# Design review of an antibody Fv against a Halomarina glutathione S-transferase domain protein

The target is a glutathione S-transferase N-terminal domain-containing protein from an unclassified Halomarina.

Target sequence: MSEATITLYRLQACPYCERVVRVLNDLDLPYRSRFVEPMHADRNVVKRISGKRTVPAIVDENTGVTMSESANIVEYLEAEYGERRAA

Starting Fv, numbered sequentially along each chain: VH: EVQLQQSGPGLVKPSQTLSLTCAISGDSVTATNVSWNWIRQSPSRGLEWLGRTAFALRTRNDYAVSVKSRITINPDTSKNQFSLQLNSVTPEDTAVYYCARKLPGFEGGKYVQKLDVWGQGTMVTVSS VL: QAVVTQPASVSGSPGQSITISCTGTSSEFGKYSYISWYQQHPGKAPKLIIYEVSNRASGISYRFSGSKSGNTASLTISGLQAEDEANYYCSSRRLHPSFGGGTKVTVL

All structures and outcomes here are computed, and no statement about binding has been tested by experiment.

Variant 1. Heavy-chain Ser35→Gln (CDR-H1), Ala54→Leu (CDR-H2) and Gln113→Arg (CDR-H3) come together with light-chain Lys31→Arg (CDR-L1), and predicted affinity rises over the starting design. Ser35 and Ala54 only graze the target loop around Thr63. The longer Gln35 reaches Thr63 and hydrogen-bonds to its backbone, while Leu54 packs against target Thr63 and Gly64. On a target helix, Arg113 turns a marginal contact with Glu80 into a salt bridge and hydrogen-bonds to the backbone of Ala79. Light-chain position 31 has no lasting contact with either side chain. Heavy-chain Asn33 gives up a hydrogen bond to the target Thr66 side chain but gains packing there and on Val65. Longer side chains filling gaps probably explain the gain, though this variant cannot divide the credit. All four mutations enter the parent sequence.

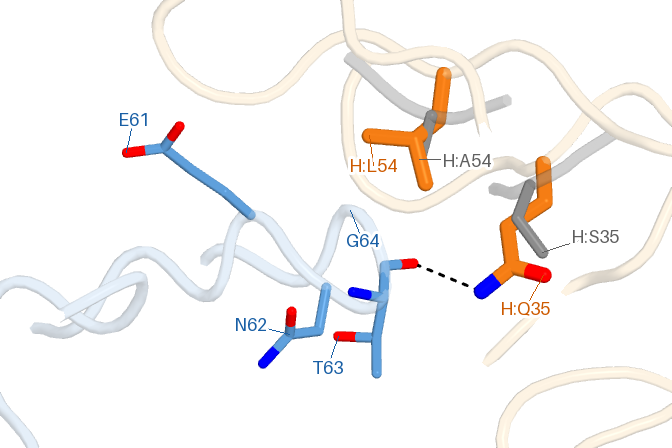
Heavy-chain Ala54→Leu and Ser35→Gln beside target Glu61, Asn62, Thr63 and Gly64, with old side chains in gray, new ones in orange and target residues in blue. These views use one predicted model apiece and draw its polar contacts as dashes; some don't hold up in repeat predictions, and the text doesn't count them.

Variant 2. With heavy-chain Pro104→Asn in CDR-H3, the modelled interaction gets stronger. Proline packs against target Val65 but cannot donate a hydrogen bond, whereas asparagine trades that packing for a bond to the backbone of target Thr63. Nearby, heavy-chain Thr32 gains packing on target Thr66, and Asn33 loses its packing on Val65 and Thr66. The target loop's backbone seems to reward another polar partner. Asn104 joins the parent sequence.

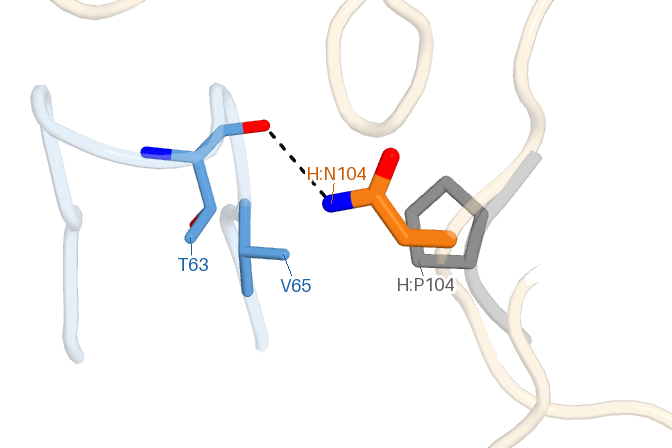
Heavy-chain Pro104→Asn with target Thr63 and Val65.

Variant 3. Heavy-chain Gln35→His, in CDR-H1, comes out far behind the parent sequence in the prediction. Histidine keeps the hydrogen bond to the target Thr63 backbone and also packs on that residue, so its own contacts do not explain the drop. The losses lie elsewhere: heavy-chain Leu54 leaves Thr63, and light-chain Tyr32 leaves target Glu78 and Gly82. The rigid ring may force a shift in the Fv that the flexible glutamine avoids. Gln35 stays.

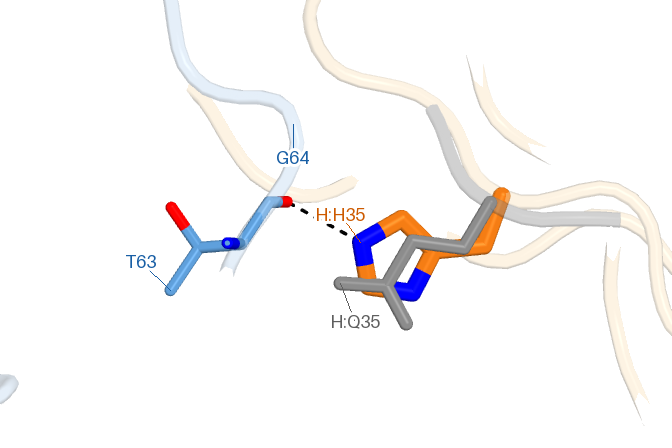
Heavy-chain Gln35→His with target Thr63 and Gly64.

Variant 4. Heavy-chain Tyr111→Phe removes a hydroxyl from CDR-H3, and predicted affinity falls. Tyrosine lies against target Met67 and the helix residues Glu75, Tyr76, Ala79 and Glu80, hydrogen-bonding to Glu80 and, through its own backbone, to Glu75. Phenylalanine keeps Met67 and Tyr76 and picks up Val65, but loses the other helix contacts, hydrogen bonds included. Light-chain Tyr32 also loses target Glu78. The hydroxyl probably holds the ring against the acidic side of the helix, and the parent sequence retains it.

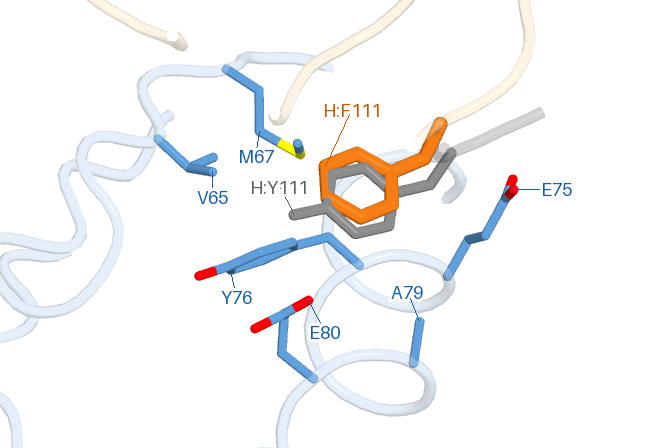
Heavy-chain Tyr111→Phe with target Val65, Met67, Glu75, Tyr76, Ala79 and Glu80.

Variant 5. Heavy-chain Thr32→Asn, in CDR-H1, is predicted to be harmless, with no clear benefit either. Both small polar side chains pack on Thr66 in the target strand, and heavy-chain Leu57 gains a contact with target Ile49. This position apparently does not depend on threonine's branched shape. The parent sequence keeps Thr32.

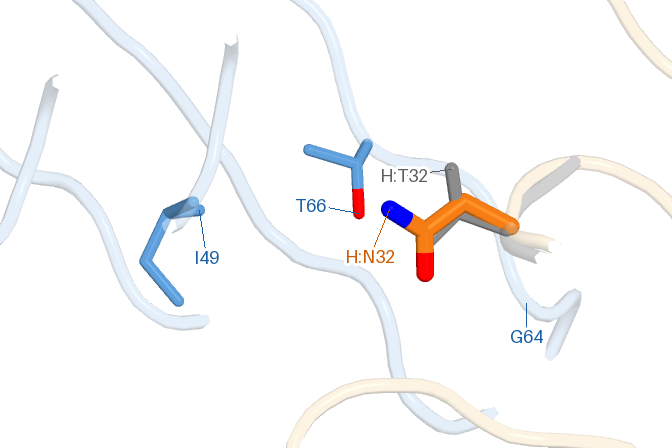
Heavy-chain Thr32→Asn with target Ile49, Gly64 and Thr66.

Variant 6. Heavy-chain Thr32→Asn and Gln35→Ser (CDR-H1), Leu54→His (CDR-H2) and Tyr111→Trp (CDR-H3) are combined, and the modelled interaction gets much weaker. Asn32 still packs on target Thr66, but the short Ser35 no longer reaches the Thr63 backbone. His54 preserves the packing on target Thr63 and Gly64 and adds hydrogen bonds to the backbones of Glu61 and Gly64. Trp111 behaves like the earlier phenylalanine, touching target Val65, Met67 and Tyr76 while losing Glu75, Ala79 and Glu80. The losses at positions 35 and 111 are plausible causes, though neither is isolated here. None of these mutations is carried forward.

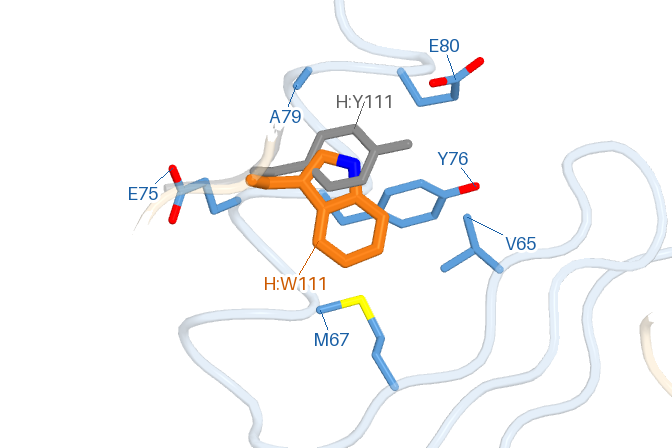
Heavy-chain Tyr111→Trp with target Val65, Met67, Glu75, Tyr76, Ala79 and Glu80.

Variant 7. For heavy-chain Val34→Ala in CDR-H1, predicted affinity is lower than for the parent sequence. Valine only brushes target Gly64, alanine makes no lasting contact, and heavy-chain Gln35 even gains packing on target Thr63. These contacts offer little explanation. Valine may instead support the loop that presents its neighbours Asn33 and Gln35 to the target. Val34 is retained.

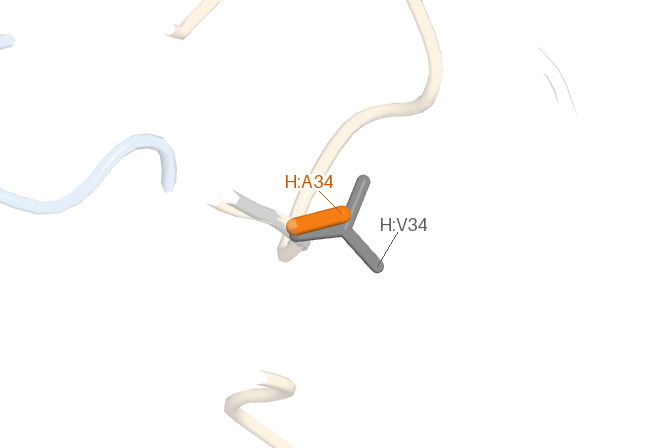
Heavy-chain Val34→Ala, with no target residue close enough to be drawn.

Variant 8. Heavy-chain Arg52→Glu, Phe55→Ser and Arg60→Tyr in CDR-H2, together with Phe106→Tyr in CDR-H3, are predicted to be very harmful. The model cannot place this Fv reliably, so the new contacts are unknown. In the parent sequence, Arg52 hydrogen-bonds to the target Asn62 backbone, Phe106 packs on target Met67, Asn72 and Glu75, and Phe55 and Arg60 make only glancing contact. Removing two positive charges and adding a negative one near target Glu61 could be unfavorable, but no single mutation can be blamed. The set is dropped.

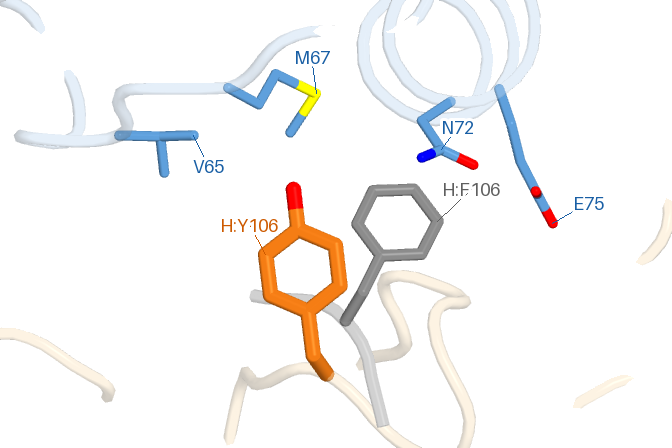
Heavy-chain Phe106→Tyr with target Val65, Met67, Asn72 and Glu75.

Variant 9. When heavy-chain Asn33→Thr (CDR-H1), Arg52→Tyr and Phe55→Asn (CDR-H2) accompany light-chain Arg94→His (CDR-L3), predicted affinity falls steeply. Again no dependable binding arrangement emerges. In the parent sequence, Asn33 pairs backbone to backbone with target Gly64 and hydrogen-bonds to the Thr66 backbone. Light-chain Arg94 bonds to the target Glu80 backbone and forms a salt bridge with Glu83, which a shorter, mostly neutral histidine would struggle to match. With Arg52 also replaced, anchors on the target's loop, strand and helix change at once, which may be more than the interface tolerates. The parent sequence stands.

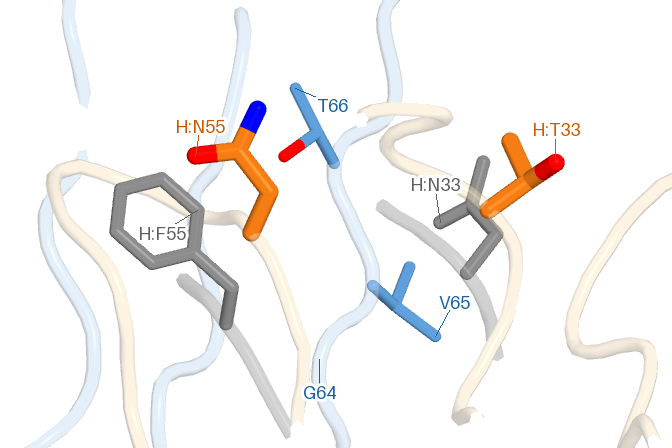
Heavy-chain Asn33→Thr and Phe55→Asn with target Gly64, Val65 and Thr66.

Variant 10. Heavy-chain Arg52→Ser, alone in CDR-H2, comes out behind in the prediction. Arginine's hydrogen bond to the target Asn62 backbone disappears, and serine finds no steady partner. New packing between heavy-chain Arg60 and target Glu61 does not compensate. The position probably needs a long hydrogen-bond donor, and the charge may also help beside this acidic loop. Arg52 is kept.

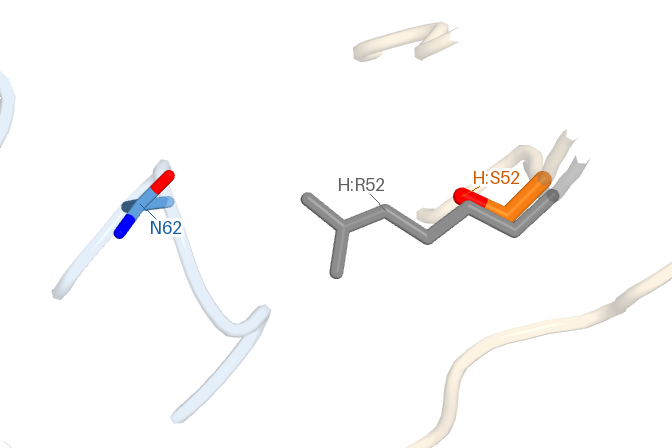
Heavy-chain Arg52→Ser with target Asn62.

Variant 11. Heavy-chain Arg113→Gln restores the starting residue in CDR-H3, and the modelled interaction gets weaker. Glutamine hydrogen-bonds to target Glu80, but the salt bridge and the bond to the Ala79 backbone are gone. Light-chain Arg94 picks up that backbone, while heavy-chain Tyr111 loses its hydrogen bond to Glu80 and its packing on Glu75 and Glu80. This reversal isolates one mutation from variant 1 and shows that Arg113 contributes to the prediction, probably through its charge and by steadying Tyr111. It remains in the parent sequence.

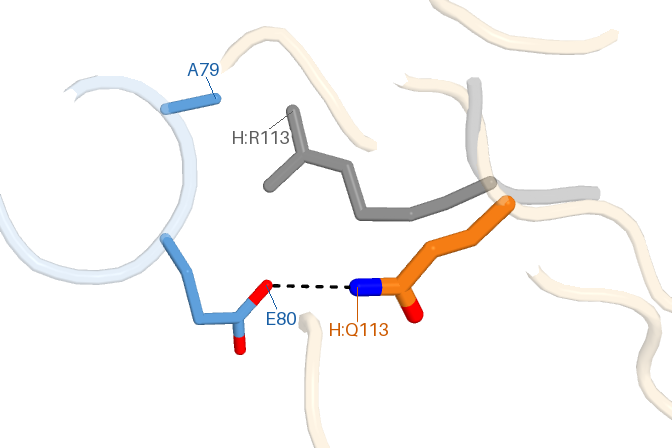
Heavy-chain Arg113→Gln with target Ala79 and Glu80.

Variant 12. With heavy-chain Arg60→Tyr in CDR-H2, predicted affinity is much lower. Arg60 sits at the edge of target Thr5, Glu61 and Asn62, whereas tyrosine packs on Glu61 and hydrogen-bonds to it. Heavy-chain Thr32 and light-chain Leu95 also gain contacts, with target Thr66 and Asn62 respectively. However, heavy-chain Arg58 loses its salt bridge with Glu61, and Ala56 loses its packing there. Tyrosine appears to displace better partners for that glutamate while removing a nearby positive charge, so added contacts can mislead. Arg60 stays.

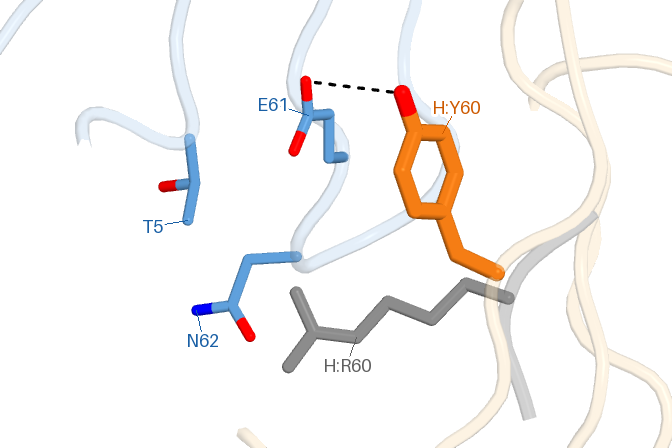
Heavy-chain Arg60→Tyr with target Thr5, Glu61 and Asn62.

Variant 13. Heavy-chain Arg52→Pro, Leu54→Phe and Arg58→Lys (CDR-H2), plus Arg113→Ser (CDR-H3), leave the Fv far behind in the prediction. Pro52 loses the bond to target Asn62, and Ser113 hardly reaches Glu80. Lys58 packs on target Glu61 without a salt bridge and, like arginine, sits near the positively charged target Arg32. Phe54 extends the packing to target Asn62, but heavy-chain Asn33 loses its bonds to the Gly64 and Thr66 backbones. The result fits the single replacements at positions 52 and 113, although each mutation's share is unknown. All four are discarded.

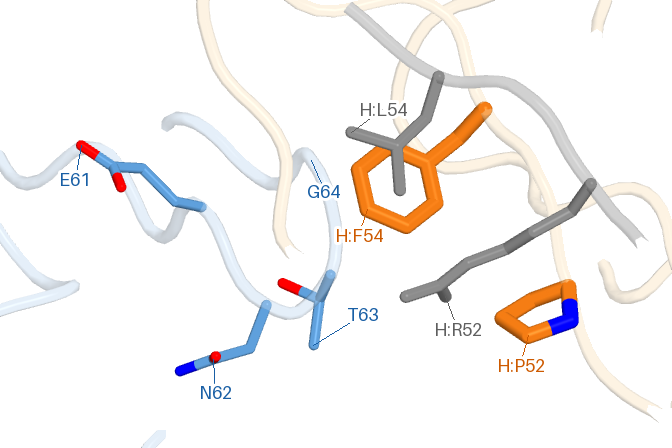
Heavy-chain Leu54→Phe and Arg52→Pro with target Glu61, Asn62, Thr63 and Gly64.

Variant 14. Heavy-chain Phe106→Leu, Gly109→Tyr and Tyr111→Arg in CDR-H3, with light-chain Tyr32→Phe in CDR-L1, make the modelled interaction far weaker. Leu106 loses phenylalanine's packing on target Met67, Asn72 and Glu75, and Tyr109 finds no stable contact. Arg111 keeps only target Met67 and Tyr76, forming no salt bridge despite the nearby glutamates. Light-chain Phe32 holds target Gly82 and Glu83 but loses Glu78, and heavy-chain Arg113 lets go of the Ala79 backbone. The combined retreat from the helix probably outweighs a new salt bridge between heavy-chain Arg60 and target Glu61. Nothing is carried forward.

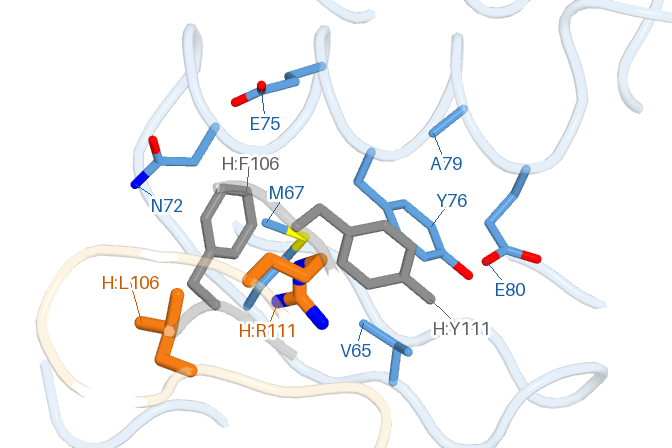
Heavy-chain Tyr111→Arg and Phe106→Leu with target Val65, Met67, Asn72, Glu75, Tyr76, Ala79 and Glu80.

Variant 15. Heavy-chain Phe106→His, in CDR-H3, leaves predicted affinity essentially unchanged. Histidine still packs on target Met67 and Asn72 and exchanges packing on Glu75 for a hydrogen bond. A flat ring seems sufficient here, even a smaller polar one. The parent sequence keeps Phe106.

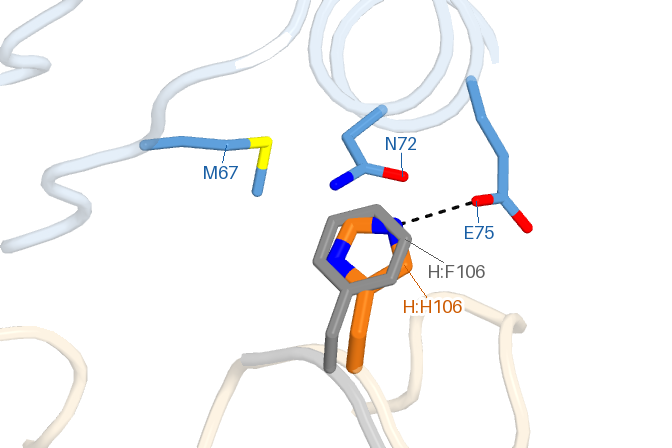
Heavy-chain Phe106→His with target Met67, Asn72 and Glu75.

The best design overall is variant 2, which carries heavy-chain Ser35→Gln, Ala54→Leu, Pro104→Asn and Gln113→Arg and light-chain Lys31→Arg. Its predicted affinity is much higher than that of the starting design, and its interface is modelled with confidence.

Final Fv: VH: EVQLQQSGPGLVKPSQTLSLTCAISGDSVTATNVQWNWIRQSPSRGLEWLGRTLFALRTRNDYAVSVKSRITINPDTSKNQFSLQLNSVTPEDTAVYYCARKLNGFEGGKYVRKLDVWGQGTMVTVSS VL: QAVVTQPASVSGSPGQSITISCTGTSSEFGRYSYISWYQQHPGKAPKLIIYEVSNRASGISYRFSGSKSGNTASLTISGLQAEDEANYYCSSRRLHPSFGGGTKVTVL

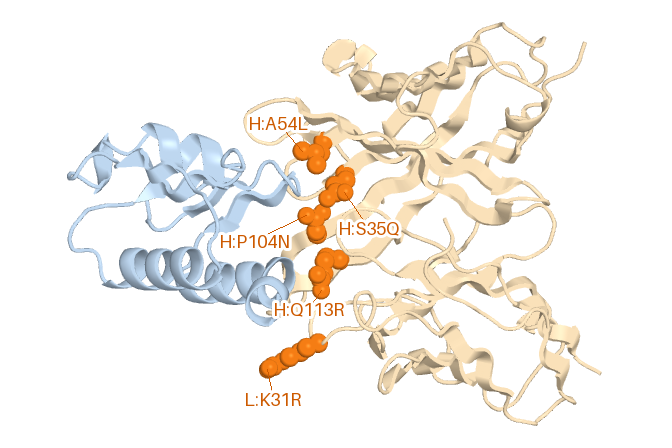
The whole final complex, with the target in pale blue, the binder in pale orange and side chains that differ from the start as orange spheres.

On the target loop and strand from Glu61 to Thr66, the predictions favor polar side chains that reach the backbone: heavy-chain Gln35 and Asn104 for Thr63, and Arg52 for Asn62. Heavy-chain Asn33, Leu54 and Arg58 add hydrogen bonds, packing and a salt bridge to Glu61, though none is tested alone. On the acidic helix, the predictions favor heavy-chain Tyr111 with its hydroxyl, Arg113 against target Glu80, and a flat ring, Phe or His, at position 106. Light-chain Tyr32 and Arg94 extend this contact to target Glu83 but are likewise changed only in combinations. Heavy-chain position 32 accepts Thr or Asn.

The predictions argue against histidine at heavy-chain position 35, tyrosine at 60, shortening Val34 or Arg52, and giving up the Tyr111 hydroxyl or the Arg113 charge. They also caution against any new contact that costs a neighbouring residue its hold on the target.